# Changing an antibody against a UPF0250 protein

The target, UPF0250 protein KDI19_15805 from Gammaproteobacteria: MTTTPRIEFPCDYPVKVIAEAEEGLLHEVVSIAQRHDPTLVMTRVTERMSRNGAYNAITIQLWATGEGQLQRLFEELKECQAVRMVL

The starting antibody Fv: VH: QVQLVQSGSELKKPGASVKVSCKASGYTFTNYGINWVRQAPGQGLEWMGWILAYTGKPTYAQGFTGRFVFSLDTSVSTAYLQISSLKAEDTAVYYCARLYFRSVSGGGSVPVMDVWGQGTTVTVSS VL: DIQMTQSPSTLSASVGDRVTITCRASQSIRSVLAWYQQKPGKAPKLLIYKASNLESGVPSRFSGSGSGTEFTLTISSLQPDDFATYYCQQPFTTRWTFGQGTKLEIK

Structure prediction before any mutation:
């Protein structure tokens, strides 16, 4: 019988944002993430563009401090019009 | 080689302002953060906060949310600390230090202040 | 804020001694603790991160241990270069705090 592992905060937590590519998207996503993780330096952020350039995948290694923090971040990211998915 | 070089000592009167600079070299400035740390004469280290270079977003420690302002000029890879309405109690050495994350065996990372400036002495006397 | 309390405040020791400096956190910080060394007139230098990981270039006579609320910095055989003030620091919360420092002096 297995139990779900307990997340011990603070920890690294990969947040992936799939969004429609547009000018200023990275800055907007990072600005949102920095409100929830004020330690977020850009060496913790990577981007990957889709083949046709229509979508952008932004991965953030977040310094996660709690489940409430993650939930609020996901909610705010999903409110961006360009954002299609937050994982 | 990664380096932070600070501006020279300052002698100021109460009520004046001072702007300390911290020039970075040897790395991509906008990828990191800059901490500010204060040390009054004969005292320990006191963390003042940091500024993230990509967005310019500052975070201030408690007690440093008034007269202390962090700023940047990314065109010259430089962070600044401005202190207004100087008081005698502001007499201290002010250090800048790079915000970075060190990798840890077993995965993950932790934040550190891995590179420090040489410090700037600010003396406030009437 | 998390208070970091170091002991002793001052420690006198001789070259070759084994010395231990203690740091106590007012609440659990798990293992998220750093140690810094500062010599007079110089900037602090990172020694140890996440309680027990040596920064590159730090001599192996330095070691760190502990978790939760109790942490130690140990120098196994004190060298002349090691006389300095040592600070613990927690980056566990977004309000970083230092211990008050431990001055290690030559006996």
């Amino acid at each position: 019988m297995t139990t779900t592992p307990r997340i011990e905060f603070p920890c690294d937590y990969p947040v992936k944002v799939i969004a429609e590519a547009e000018e200023g998207l990275l800055h907007e996503v990072v600005s949102i993430a920095q409100r929830h993780d004020p330690t977020l330096v850009m060496t913790r952020v990577t981007e990957r563009m889709s083949r046709n350039g229509a979508y952008n995948a932004i991965t953030i290694q977040l310094w996660a401090t709690g489940e409430g923090q993650l939930q609020r971040l996901f909610e705010e990211l999903k409110e961006c019009q360009a954002v299609r998915m937050v994982l | 080689q990664v380096q932070l070089v600070q501006s020279g000592s300052e002698l100021k009167k109460p009520g004046a302002s001072v702007k300390v600079s911290c020039k970075a070299s040897g790395y991509t400035f906008t990828n990191y953060g800059i901490n500010w740390v204060r040390q009054a004469p004969g005292q320990g280290l006191e963390w003042m906060g940091w500024i993230l270079a990509y967005t310019g977003k500052p975070t201030y420690a408690q007690g440093f949310t008034g007269r202390f302002v962090f700023s940047l000029d990314t065109s010259v890879s430089t962070a600044y600390l401005q202190i207004s309405s100087l008081k005698a109690e502001d007499t201290a050495v002010y250090y800048c230090a790079r915000l970075y994350f060190r990798s840890v065996s077993g995965g993950g990372s932790v934040p550190v202040m891995d590179v420090w400036g040489q410090g700037t002495t600010v003396t406030v006397s009437s | 804020d998390i208070q970091m309390t170091q002991s002793p405040s001052t420690l006198s020791a001789s070259v070759g001694d084994r010395v231990t400096i203690t740091c106590r956190a007012s609440q659990s910080i798990r293992s998220v603790l750093a140690w810094y060394q500062q010599k007079p007139g110089k900037a602090p230098k990172l020694l140890i991160y996440k309680a027990s990981n040596l920064e590159s270039g730090v001599p192996s006579r330095f070691s760190g241990s502990g978790s939760g609320t109790e942490f130690t910095l140990t120098i196994s055989s004190l060298q002349p270069d090691d006389f300095a003030t040592y600070y613990c620091q927690q980056p566990f919360t977004t309000r970083w705090t230092f211990g008050q420092g431990t001055k290690l002096e030559i006996k």

The site spans target loop residues E8 to P10 and P38 to R44, a helix face from L26 to R35, and strand residues C11, D12 and W63. Numbering is sequential along each chain. All structures and binding effects here are computed, not measured.

## Heavy-chain L to I at position 99

Problem: What does an isomer of leucine do in CDR-H3?

Solution: It is predicted to impair binding severely. L99 rests against target V41, whereas the mutant has no reliable pose. Branching nearer the backbone may fit poorly here.

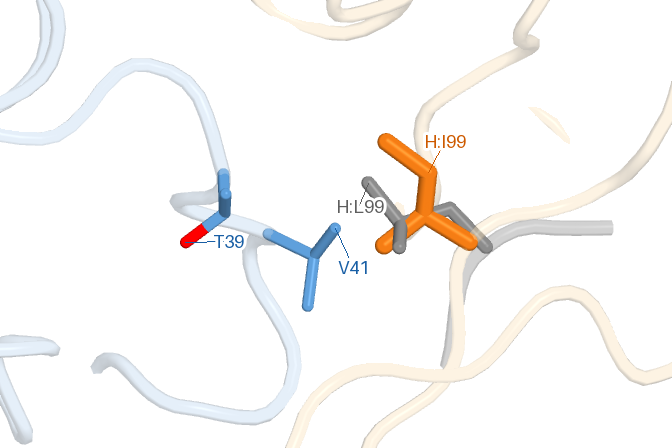
Heavy-chain L to I at position 99 near target T39 and V41, with the old side chain gray, the new orange and the target blue. Dashes in these pictures mark polar contacts in a single prediction; the description keeps to bonds found in a majority of the models.

## Heavy-chain G to K at position 33

Problem: How does lysine fare in CDR-H1?

Solution: Predicted affinity decreases sharply. G33 only grazes target V41, and the mutant cannot be placed confidently, perhaps because a long, charged side chain lacks room.

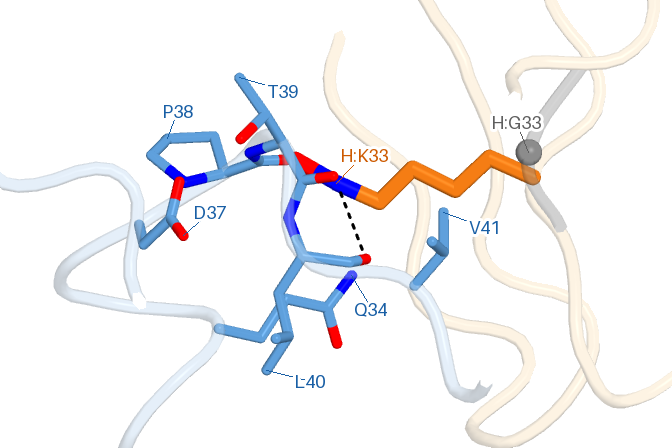
Heavy-chain G to K at position 33 near target P38, T39 and V41.

## Light-chain F to L at position 92

Problem: What follows from removing this CDR-L3 ring?

Solution: The change is predicted to be tolerated. Leucine still covers target P10 and adds a backbone hydrogen bond to W63, without net benefit. F92 stays.

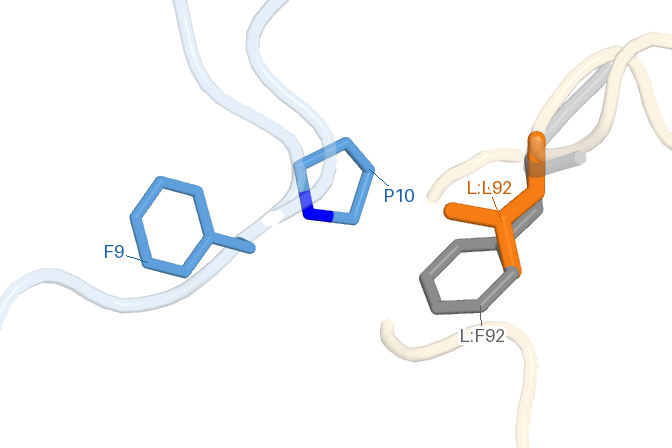
Light-chain F to L at position 92 near target F9 and P10.

## Heavy-chain N to P at position 31

Problem: How does proline suit CDR-H1?

Solution: It is predicted to be very damaging. N31 makes backbone-to-backbone hydrogen bonds with target M42 and T43, while the mutant's pose is uncertain. Proline lacks an amide hydrogen and restricts the backbone, which could disrupt that pairing.

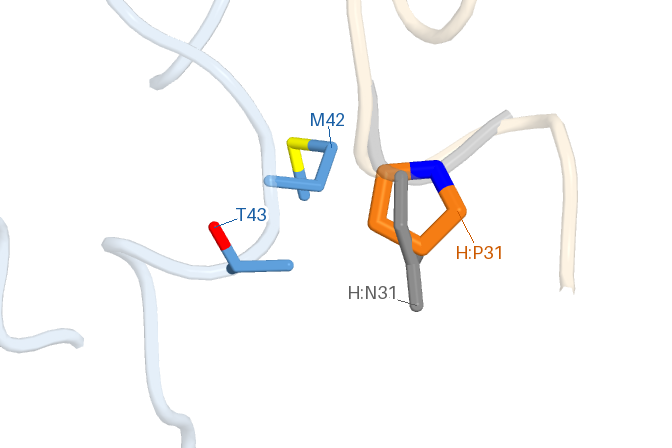
Heavy-chain N to P at position 31, overlaid on the earlier pose, near target M42 and T43.

## Light-chain P to V at position 91

Problem: What happens when CDR-L3 gives up a proline?

Solution: Predicted affinity hardly moves. Both residues merely brush target W63, and although light-chain V32 gains contact with target P10, the starting design remains the running best.

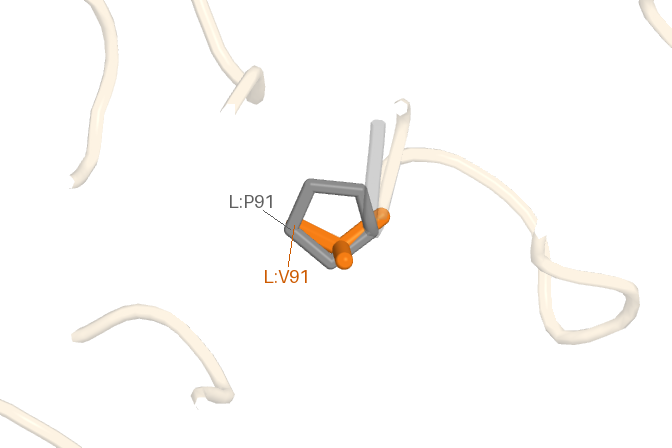
Light-chain P to V at position 91, with no target residue close enough to draw.

## Heavy-chain Y to I at position 54

Problem: How does a smaller side chain fare in CDR-H2?

Solution: The mutant is far inferior by the score. Y54 lies against target L26, H27, V30 and M42, but isoleucine yields no dependable pose. It probably cannot span this largely hydrophobic patch.

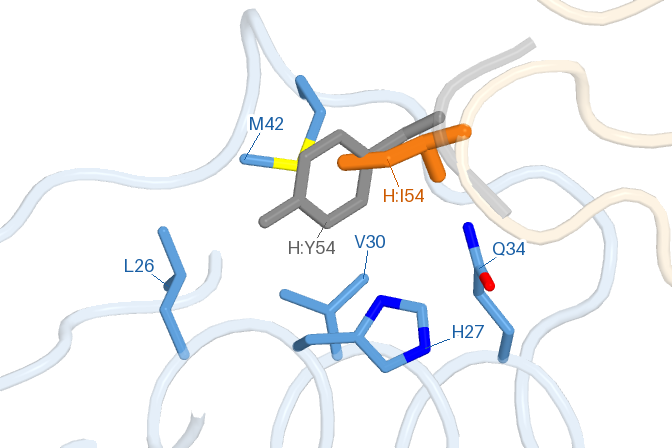
Heavy-chain Y to I at position 54 near target L26, H27, V30 and M42.

## Heavy-chain F to R at position 101

Problem: What does a positive charge do here in CDR-H3?

Solution: It is predicted to improve binding, and the mutant becomes the running best. F101 touches target T39, V41, R44 and W63. Arginine keeps the last two contacts and hydrogen-bonds to T39. Its flat, polar tip may suit this mixed surface despite R44's like charge. Elsewhere, heavy-chain N31 loses its bond to T43, and contacts lapse between heavy-chain P111 and W63, and light-chain R30 and E8.

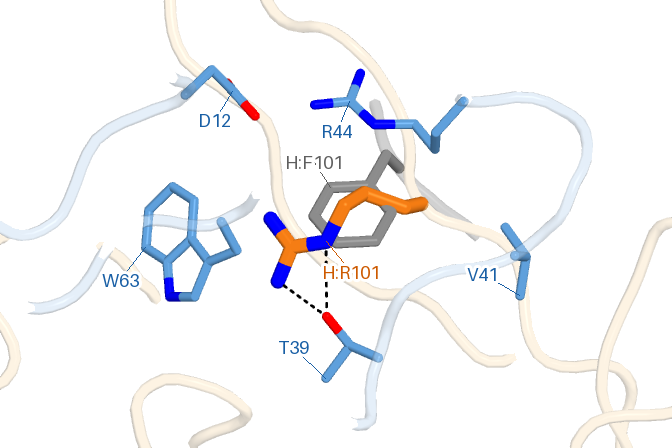
Heavy-chain F to R at position 101 near target T39, V41, R44 and W63.

## Heavy-chain N to T at position 31

Problem: What does threonine do at this CDR-H1 position?

Solution: Predicted affinity is essentially unchanged. Threonine preserves the backbone bond and packing with target M42 and also touches T43, suggesting that the backbone matters most here. N31 stays.

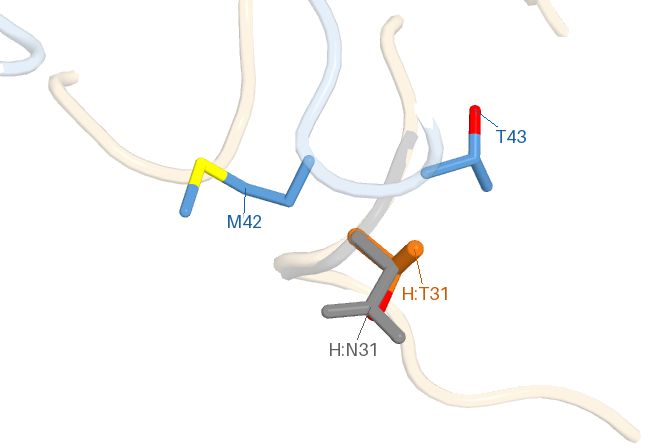
Heavy-chain N to T at position 31 near target M42 and T43.

## Heavy-chain K to M at position 57

Problem: What comes of removing this CDR-H2 charge?

Solution: Predicted affinity decreases, so K57 stays. Methionine retains contact with target Q34 and adds R35, while heavy-chain L52 reaches target P38. These gains do not explain the decline.

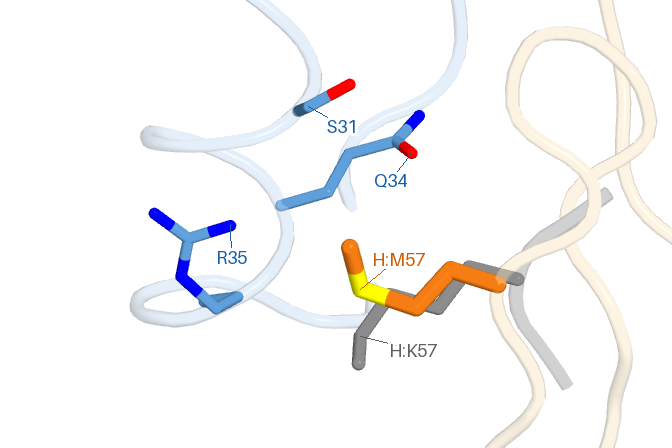
Heavy-chain K to M at position 57 near target Q34 and R35.

## Heavy-chain R to I at position 101

Problem: How does a compact hydrophobic residue compare with arginine?

Solution: It is predicted to be highly damaging. The mutant has no trustworthy pose. Isoleucine cannot replace the hydrogen bond to target T39 and may be too short to reach R44 and W63.

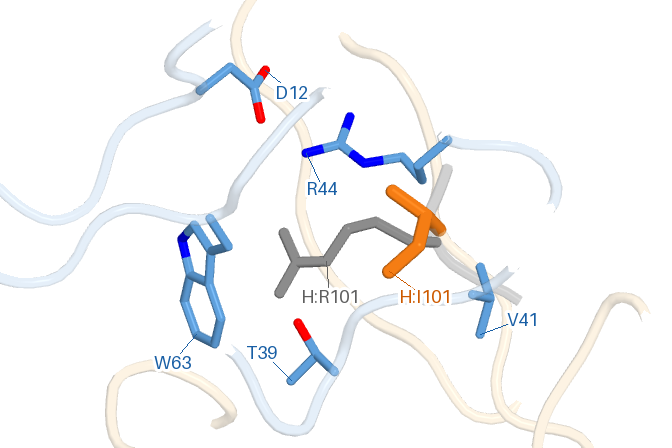
Heavy-chain R to I at position 101 near target T39, R44 and W63.

## Heavy-chain R to Y at position 101

Problem: What about a polar aromatic residue?

Solution: By the score, it is far inferior to the running best. Tyrosine also hydrogen-bonds to target T39 and touches R44 and W63, so those contacts alone cannot explain arginine's advantage. Among several shifts elsewhere, heavy-chain S109 loses a hydrogen bond to target D12, which may contribute.

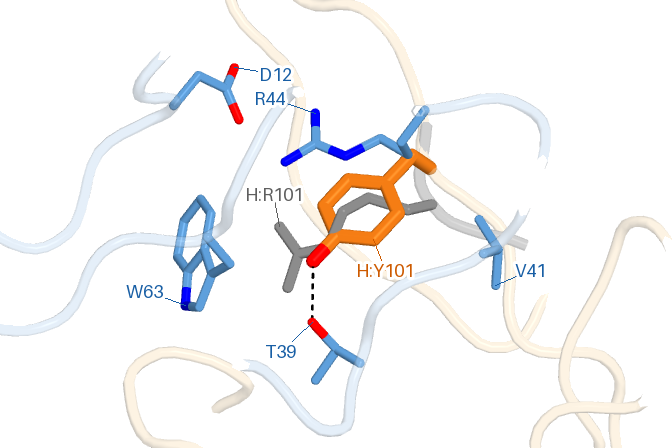
Heavy-chain R to Y at position 101 near target D12, T39, R44 and W63.

## Heavy-chain G to N at position 108

Problem: What follows from giving this CDR-H3 glycine a side chain?

Solution: The change is predicted to be advantageous and joins R101 in the running best. Glycine scarcely reaches target D12. Asparagine hydrogen-bonds to its backbone and nestles against C11 and W63, apparently filling unused space beside the strand.

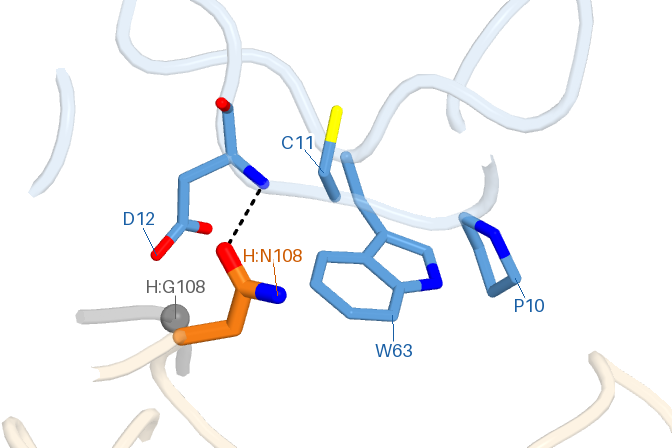
Heavy-chain G to N at position 108 near target C11, D12 and W63.

## Heavy-chain L to F at position 99

Problem: How does a ring fare at this CDR-H3 position?

Solution: Predicted affinity increases, and F99 is carried forward. Leucine contacts target V41, while phenylalanine covers T39 too. Unlike isoleucine, it probably extends the packing without crowding the backbone.

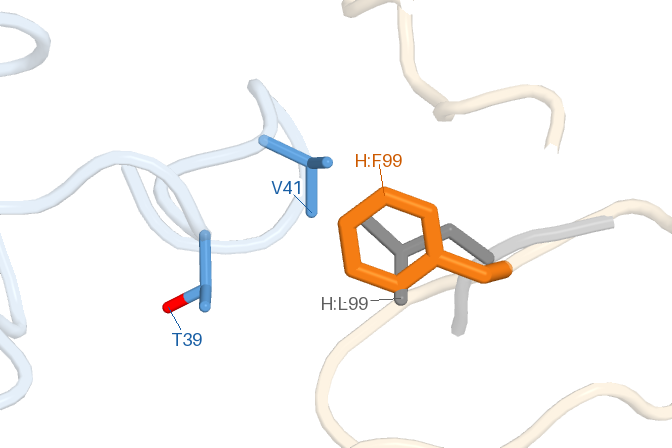
Heavy-chain L to F at position 99 near target T39 and V41.

## Light-chain R to Q at position 30

Problem: What does a neutral amide do in CDR-L1?

Solution: It is predicted to be tolerated, though R30 stays. Arginine, which initially forms a salt bridge with target E8, now hydrogen-bonds only to the P10 backbone. Glutamine makes little contact with P10, so that bond seems dispensable.

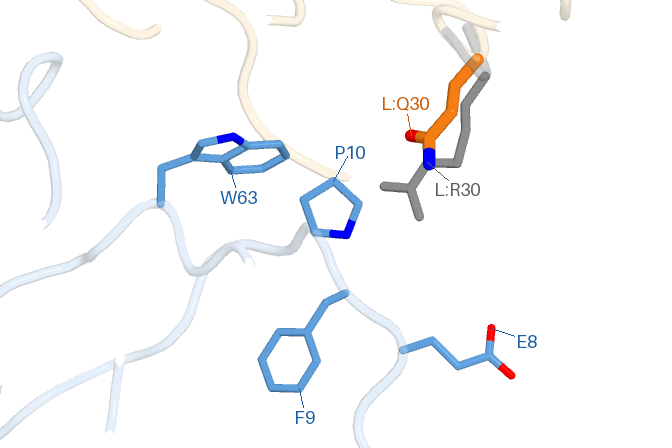
Light-chain R to Q at position 30 near target E8 and P10.

## Heavy-chain Y to L at position 54

Problem: How does leucine compare with this CDR-H2 tyrosine?

Solution: Leucine is predicted to impair binding, so Y54 stays. It keeps target H27, V30 and M42 but loses L26. Together with the isoleucine mutant, this suggests that the patch needs the ring's reach.

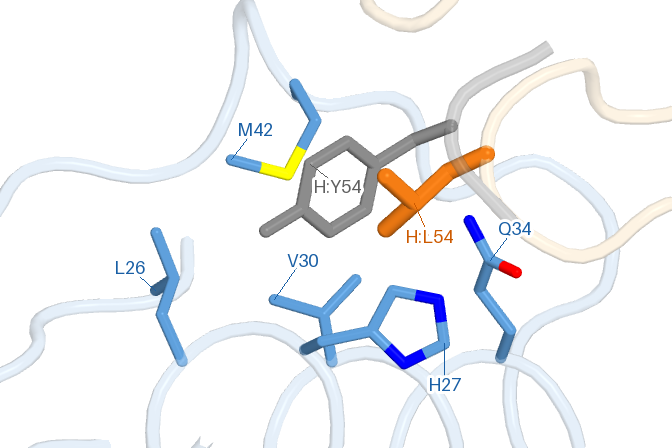
Heavy-chain Y to L at position 54 near target L26, H27, V30 and M42.

## Light-chain R to W at position 30

Problem: What does a bulky ring do in CDR-L1?

Solution: The mutant is inferior by the score and is set aside. Tryptophan trades the hydrogen bond to target P10 for packing against E8 and P10. Since glutamine loses that bond harmlessly, hydrophobic bulk beside acidic E8 is a likelier cause.

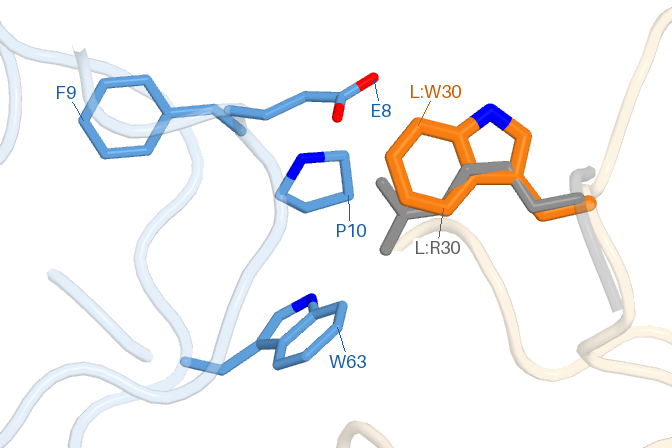
Light-chain R to W at position 30 near target E8 and P10.

## The resulting design

The overall best is: VH: QVQLVQSGSELKKPGASVKVSCKASGYTFTNYGINWVRQAPGQGLEWMGWILAYTGKPTYAQGFTGRFVFSLDTSVSTAYLQISSLKAEDTAVYYCARFYRRSVSGGNSVPVMDVWGQGTTVTVSS VL: DIQMTQSPSTLSASVGDRVTITCRASQSIRSVLAWYQQKPGKAPKLLIYKASNLESGVPSRFSGSGSGTEFTLTISSLQPDDFATYYCQQPFTTRWTFGQGTKLEIK

It carries three heavy-chain changes: L to F at position 99, F to R at position 101 and G to N at position 108. It is far superior to the start by the score, with a confidently modelled interface.

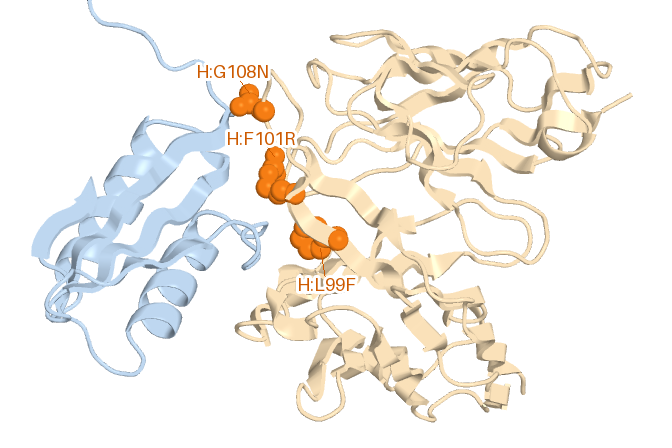
The final complex, with the target pale blue, the binder pale orange and the changed side chains as orange spheres.

## What this target wants

On the heavy chain, the predictions favor aromatic rings at position 54, across target L26, H27, V30 and M42, and at position 99, over T39 and V41. They prefer arginine at 101 beside T39, R44 and W63, asparagine at 108 against the C11–D12 strand, lysine at 57, and a backbone at 31 that can pair with M42. Heavy-chain W50 and S109 also hydrogen-bond to the target, but remain untested.

The light chain appears more forgiving, accepting valine at 91, leucine at 92 and glutamine at 30, though not tryptophan there. On the heavy chain, the predictions argue against proline at 31, lysine at 33, leucine at 54, methionine at 57, tyrosine at 101, and isoleucine at 54, 99 or 101.